Designing a Minibinder for a Formosa TPR Repeat

The surface covered by this binder, on a TPR repeat protein from Formosa, consists mostly of helices, with an adjoining loop, and mixes hydrophobic side chains with charged ones. The binder is a three-helix protein of 66 residues. All structures and outcomes here come from computation, and none is measured by experiment.

Target sequence: MKFRFVYIFIILLGLPQLLYSQSRFSEAQTYFDTGNYTKVISILEPLTKEISDNRSKAIELLGDAYSHTKDWDSAINQYNVLVDLNPEVANYHYKYGGALAMKALTVNKLMAIPLILEAKSECIQASELDPNHIESRWALVKIYMELPAVLGGSTSKAITYANQLESLTKVDGYLAKGYLYNKADDFKHAEQFYKQALDIGGSKTCYMALAEFYLNRDQKEKAIAVLRKGYGRLEAEELQQKIEDITP

Starting binder: SIFTPEQIETGKQIPAVDRKVEGDDRVLTDEQILEKAKQILTFPENKTDQDLRPALGYFVDHYEGR

A model of the two together, with the target as the first chain:
Amino acid sequence: MKFRFVYIFIILLGLPQLLYSQSRFSEAQTYFDTGNYTKVISILEPLTKEISDNRSKAIELLGDAYSHTKDWDSAINQYNVLVDLNPEVANYHYKYGGALAMKALTVNKLMAIPLILEAKSECIQASELDPNHIESRWALVKIYMELPAVLGGSTSKAITYANQLESLTKVDGYLAKGYLYNKADDFKHAEQFYKQALDIGGSKTCYMALAEFYLNRDQKEKAIAVLRKGYGRLEAEELQQKIEDITP
Amino acid sequence: SIFTPEQIETGKQIPAVDRKVEGDDRVLTDEQILEKAKQILTFPENKTDQDLRPALGYFVDHYEGR
């Protein structure tokens, strides 16, 4: 009897707290989905300190909300805890790397370099933990292609990750190779890869990538033609907005 | 025209700008990179004005909506 009262008492004290925590988490997710990130933060800041169930999910959502408000220091703090608790989860390393990268853009270049190198390391870890992780591979294509060699850049590594992207999805691989050829001033092959990606993918991303290629080449009429074709097929407002932004 | 991955992997039309840093078979450590970065960025001849934003462009596109 005495031990049964103790178990019932523990259950009765713990169950209302569990239900409250689940309700608050669901509320925060709803605010996140509707873009009210300040409400997400106000709910989850205290909650992540008090719960053990779904704590990693709450920390992740809080970090994501901080990222959306461009509070990179707070996002980094949450994602660092997230990686410490779950070191084998590839996407947590990727998010942590992304927050470090975005912070690097807010500081002077000398302070930015260690942040960029740590972001690169976290993206590599994500790619090694998950052979199917597309976002980390895309980030590494750009990191390796754009950094000078003395700062850790490598065209051969950028190509390696672009090849891995292609093996996962042809569209991502062709977009990445379009980008690589463009950076290498091989505009004929860059155009061909962007067109092949568009032919296979047909997405807003594909239309935008080809249009941006033409804009950077000072071929405004070709860019507008691509965007108009994409808007006609997709009705994606971003494509129409881009047309308006580049036409007088 | 159809484009094959082998045309890219052979390095055709890919510049050899990834020229070897001395000891190209070696991976530079982060500490070695940081020391070189300090030398480059602390000297007044930073007219090469390295814009690091393009290297982070995948993240910029995601968070800034480009």

At the start, binder helix 3 lays L56, Y58, F59 and Y63 across the target's helices. Helix 2 covers target L110, I113, P114 and L117, while helix 1 reaches target Y181. Each variant is built on the current lead, the best design so far, and compared with it.

1. In this binder, combining I8W, V21Y and G57L is predicted to reduce binding sharply. Beforehand, binder I8 rests against target K177, Y181 and F193, binder G57 grazes target K142, and binder V21 has no stable partner. The larger side chains may crowd the interface, but the variant cannot be placed reliably, so the cause is uncertain. The starting design remains the lead.

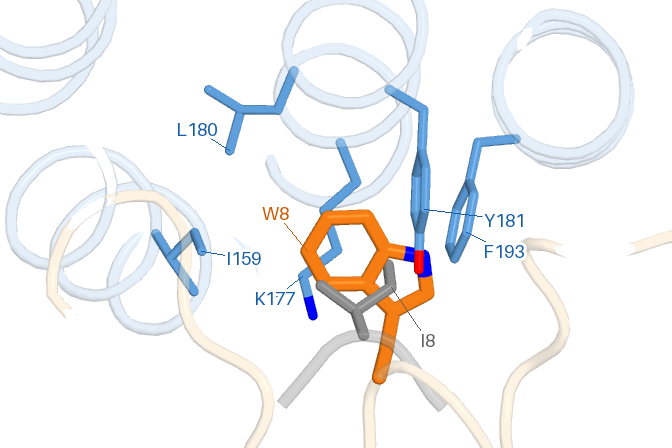
Binder I8W, overlaid on the earlier pose near target K177, Y181 and F193, with the old side chain gray, the new one orange and target residues blue. The close-ups each come from a single predicted structure, whose polar contacts are dashed; the text counts only contacts that most of the models share.

2. According to the prediction, the V21I, I33T, A55L variant binds the target worse than the current lead. In the lead, binder I33 touches target L117 and L151, and binder A55 forms a backbone hydrogen bond with target I143. Polar threonine may suit those leucines poorly, though no dependable model of the complex confirms this. The mutations are dropped.

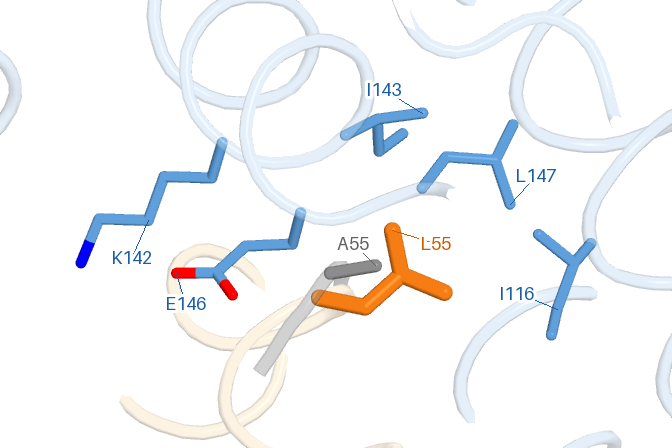
Binder A55L among target I116, K142, I143, E146 and L147.

3. The computed verdict on I40V, A55M and D61A together is reduced binding. Alanine cannot keep the salt bridge from binder D61 to target K142, and valine shortens the side chain that meets target V150. Either could matter, as could the methionine, but the new binding geometry is unresolved. The lead stands.

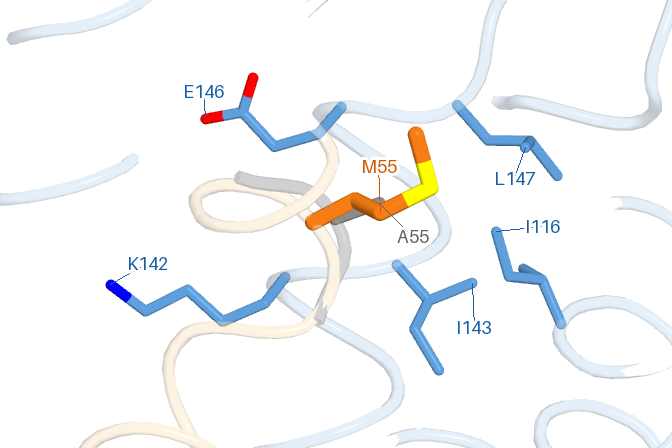
Binder A55M beside target I143, E146 and L147.

4. If Q7E, D49Q and Y58R are applied to the binder, binding is expected to go down steeply. Binder Q7 has no lasting contact, but D49 pairs with target K109, and binder Y58 lies against target E135, W138 and A139. Losing a negative charge and an aromatic ring is a plausible cost, although no trustworthy pose emerges. None is kept.

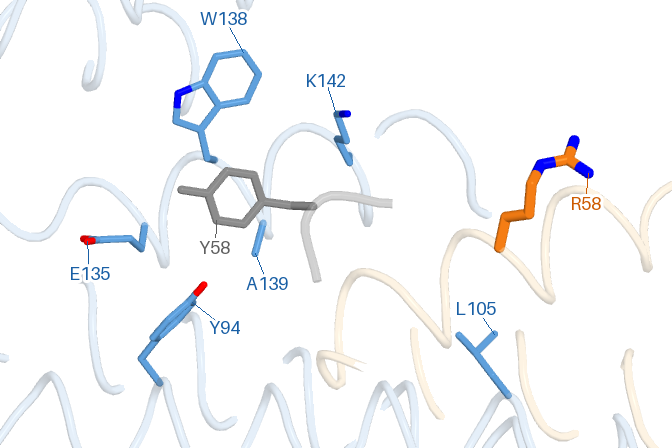
Binder Y58R, overlaid on the earlier pose near target Y94, E135, W138 and A139.

5. Think of P15L with D18A as a large predicted upgrade to binding. Neither original residue holds a steady contact. Now binder A18 nestles against target L117 and L151, while binder L15 just brushes target V150. The binder shifts: I14, V17 and V21 on helix 1 engage target P114, L117 and K120, as binder I33 and L34 give up contacts there. Removing a carboxylate probably lets helix 1 approach this hydrophobic patch, though neither mutation is tested alone. Both enter the lead.

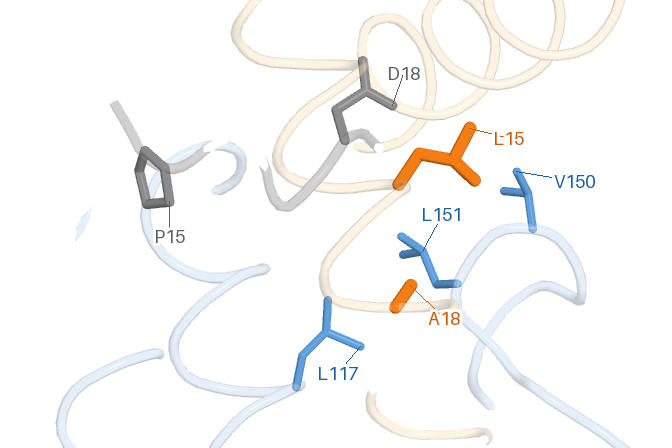
Binder D18A and P15L near target L117, V150 and L151, with the old binder overlaid on the new pose.

6. The A55Y, Y58H variant is predicted to bind about as tightly as the current lead. Binder Y55 spreads over target E146, L147 and P148 but lacks alanine's backbone hydrogen bond. Binder H58 keeps the old ring's neighbors and adds hydrogen bonds to target Y94 and E135, while binder L52 leaves target I116. Gains and losses may cancel, and the lead is unchanged.

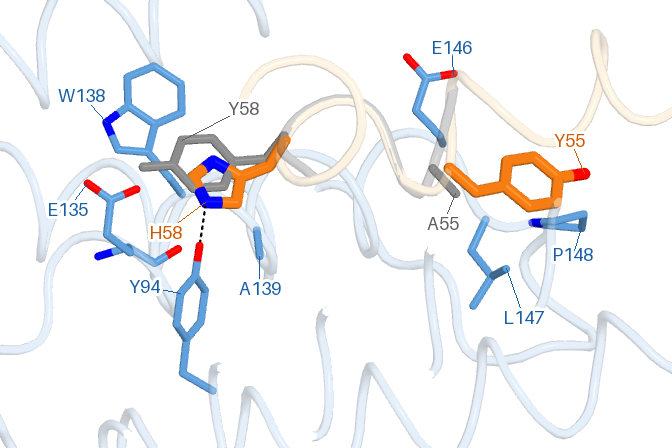
Binder Y58H and A55Y with target Y94, E135, W138, E146 and L147.

7. In this binder, E22V with I40L greatly reduces predicted binding. Binder E22 forms salt bridges with target K120 and K157 and a hydrogen bond to target Y144, none of which valine can supply. Binder L40 loses isoleucine's hold on target V150 and L151. The pose also moves, taking binder A18 off its hydrophobic patch. Either mutation could be responsible, and both are discarded.

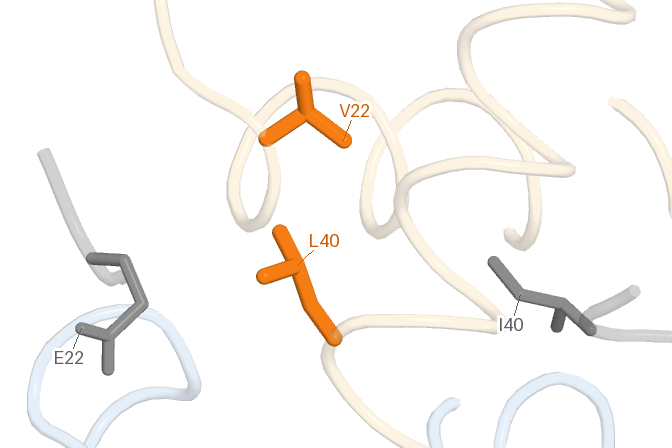
Binder E22V and I40L, with the old binder overlaid on the new pose and no target residue close enough to draw.

8. According to the prediction, the I40E, A55L, E64I variant binds far worse than the current lead. Glutamate puts a charge where binder I40 meets the nonpolar target V150 and L151, a likely penalty. However, binder A55 and E64 also touch the target, at L147 and M102 respectively, and without a reliable pose the causes cannot be separated. The lead stays.

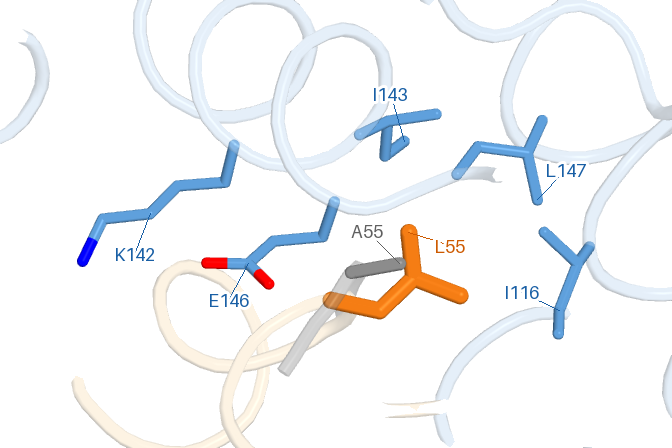
Binder A55L near target K142, I143, E146 and L147.

9. The verdict on P44A is improved predicted binding. Binder P44 touches target K109, L110 and I113, whereas alanine retains only L110. Neighboring binder F43 gains packing and a backbone hydrogen bond with target K109, although binder L41 loses target L110. Proline lacks the amide hydrogen that helices use, so alanine may let helix 2 settle more favorably. This single mutation earns the credit and is carried forward.

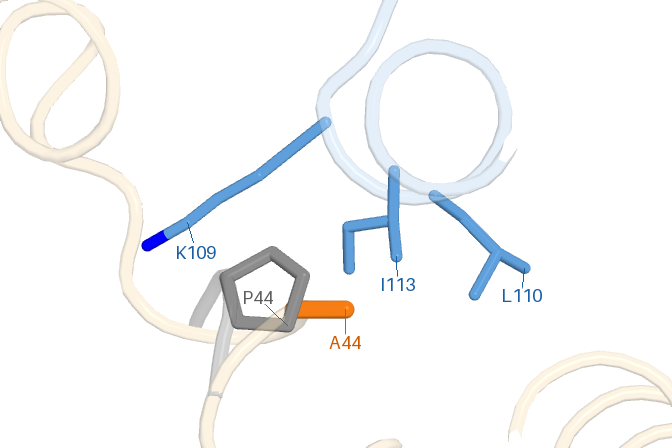
Binder P44A beside target K109, L110 and I113.

10. If T10S, F43Y and R66N are applied, modelled binding stays about flat. Binder Y43 reproduces phenylalanine's contacts with target K109, I113, P148 and L151, suggesting that the shared ring is what counts. Binder position 10 loses target L110, and position 66 loses a glancing contact with target E238, at no evident net cost. The lead is retained.

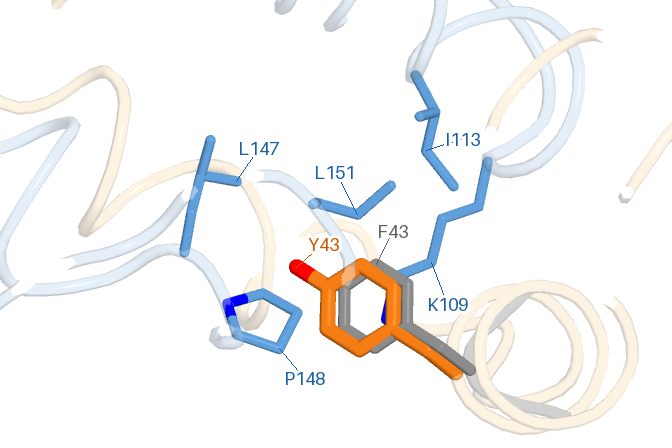
Binder F43Y among target K109, I113, P148 and L151.

11. Think of Q7E with P54N as roughly neutral for predicted binding. Binder position 7 still has no steady partner, and N54 leans on target E146 just as proline does. Elsewhere, binder D49 gains a salt bridge to target K109 while binder F43 releases that lysine, and other packing is traded. The exchanges seem to balance, and this variant is not adopted.

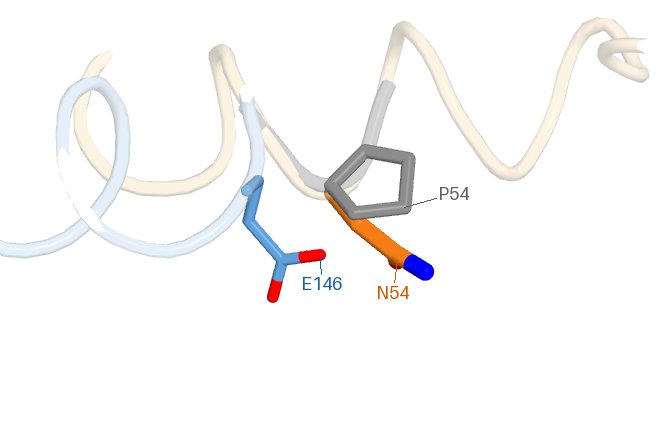
Binder P54N next to target E146.

12. The Y63M, R66Y variant is computed to bind about as tightly as the current lead. Binder M63 keeps tyrosine's contacts with target W72 and M102 and exchanges target S67 for G98. Binder Y66 reaches target S67 and H68, where arginine only skims target E238. Added contacts evidently need not improve a design, and neither mutation is kept.

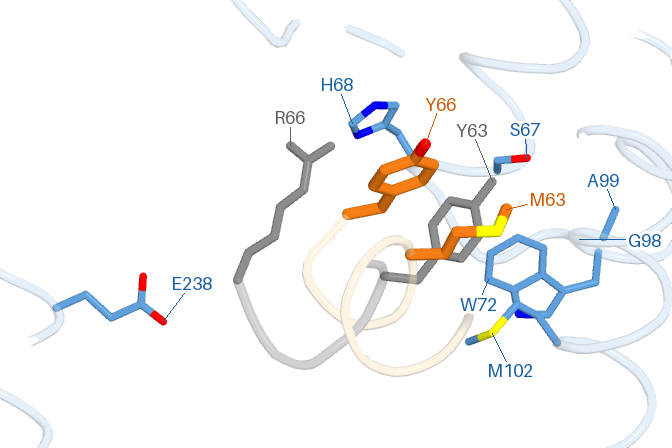
Binder Y63M and R66Y with target S67, H68, W72, G98 and M102.

13. In this binder, combining V17Q, P54N and A55I boosts predicted binding. Binder Q17 preserves valine's contact with target L117 and adds a hydrogen bond to the backbone of target P114. Binder I55 trades alanine's backbone hydrogen bond for broader packing on target I143, E146 and L147. Binder N54 again meets target E146. Since variant 11 is neutral, positions 17 and 55 are the likelier contributors, but neither is isolated. All three join the lead.

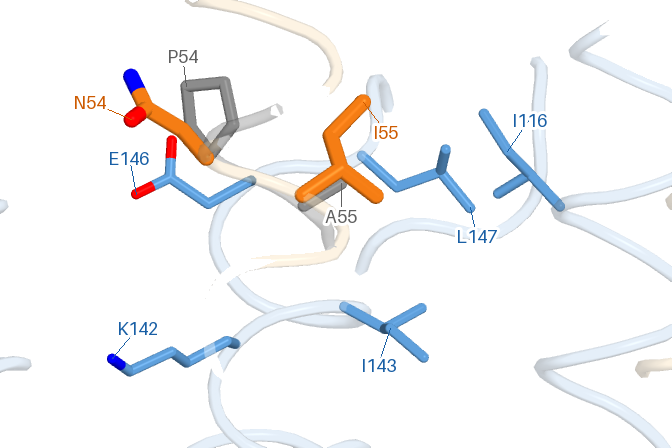
Binder A55I and P54N beside target I143, E146 and L147.

14. According to the prediction, the I2N variant binds much like the current lead. Binder position 2 sits in the N-terminal loop and makes no persistent target contact with either side chain, which probably explains the indifference. The lead keeps isoleucine.

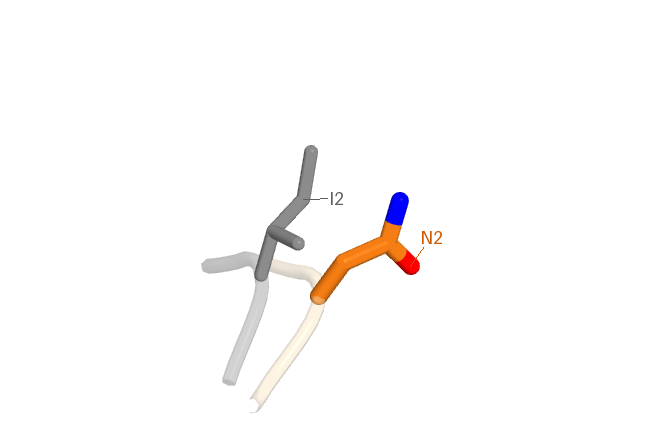
Binder I2N, with no target residue close enough to draw.

15. The computed verdict on Q17F, V21D and A44Y is greatly reduced binding. Binder F17 still touches target P114 and L117 but cannot make glutamine's hydrogen bond. Binder D21 replaces packing on target K120 and S121 with a salt bridge to K120, and binder Y44 extends to target I113 and L151. Meanwhile, binder I14, A18 and E22 lose packing on target P114, L117 and Y144, respectively. Disturbing helix 1 may outweigh the new contacts, and the variant is dropped.

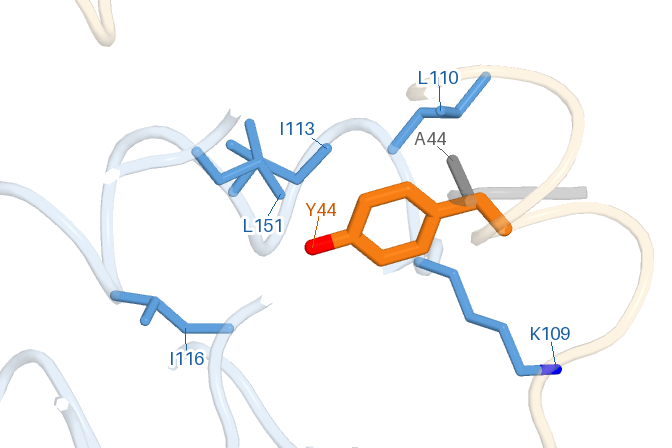
Binder A44Y among target K109, L110, I113, I116 and L151.

The best design is variant 13, carrying P15L, V17Q, D18A, P44A, P54N and A55I. Its interface is modelled with confidence, and it is predicted to bind far better than the start.

Final binder: SIFTPEQIETGKQILAQARKVEGDDRVLTDEQILEKAKQILTFAENKTDQDLRNILGYFVDHYEGR

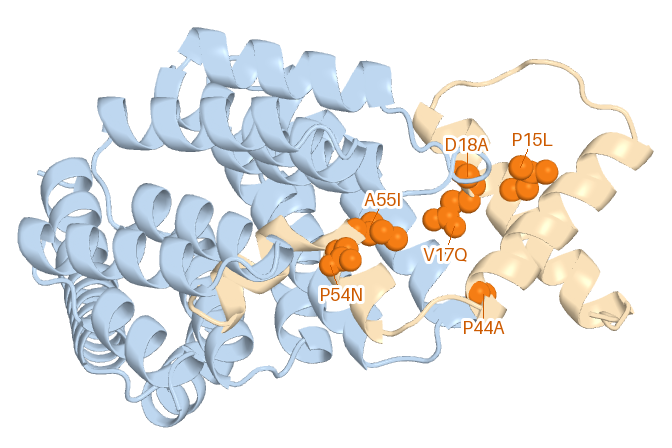
The whole final complex, with the target pale blue, the binder pale orange and side chains that differ from the start as orange spheres.

What does this target want? On binder helix 1, the predictions favor a small nonpolar residue at 18 against target L117 and L151, flanked by the binder's hydrophobic I14 and V21. They also favor a hydrogen bond donor at binder 17 and glutamate at 22, facing target K120 and K157. On helix 2, they favor isoleucine at 40 against target V150 and L151, an aromatic ring at 43, and alanine over proline at 44, the only improvement traced to one mutation.

On binder helix 3, L56 and F59 supply hydrophobic packing, though neither is varied, and D49 and D61 pair with target K109 and K142. Isoleucine fits binder position 55, a ring appears suitable at 58, and 63 accepts tyrosine or methionine. The predictions disfavor variants that remove the binder's salt-bridging acids, replace I40, put arginine at 58, or place leucine or methionine at 55. Each of those changes comes with other mutations, so these cautions remain inferences.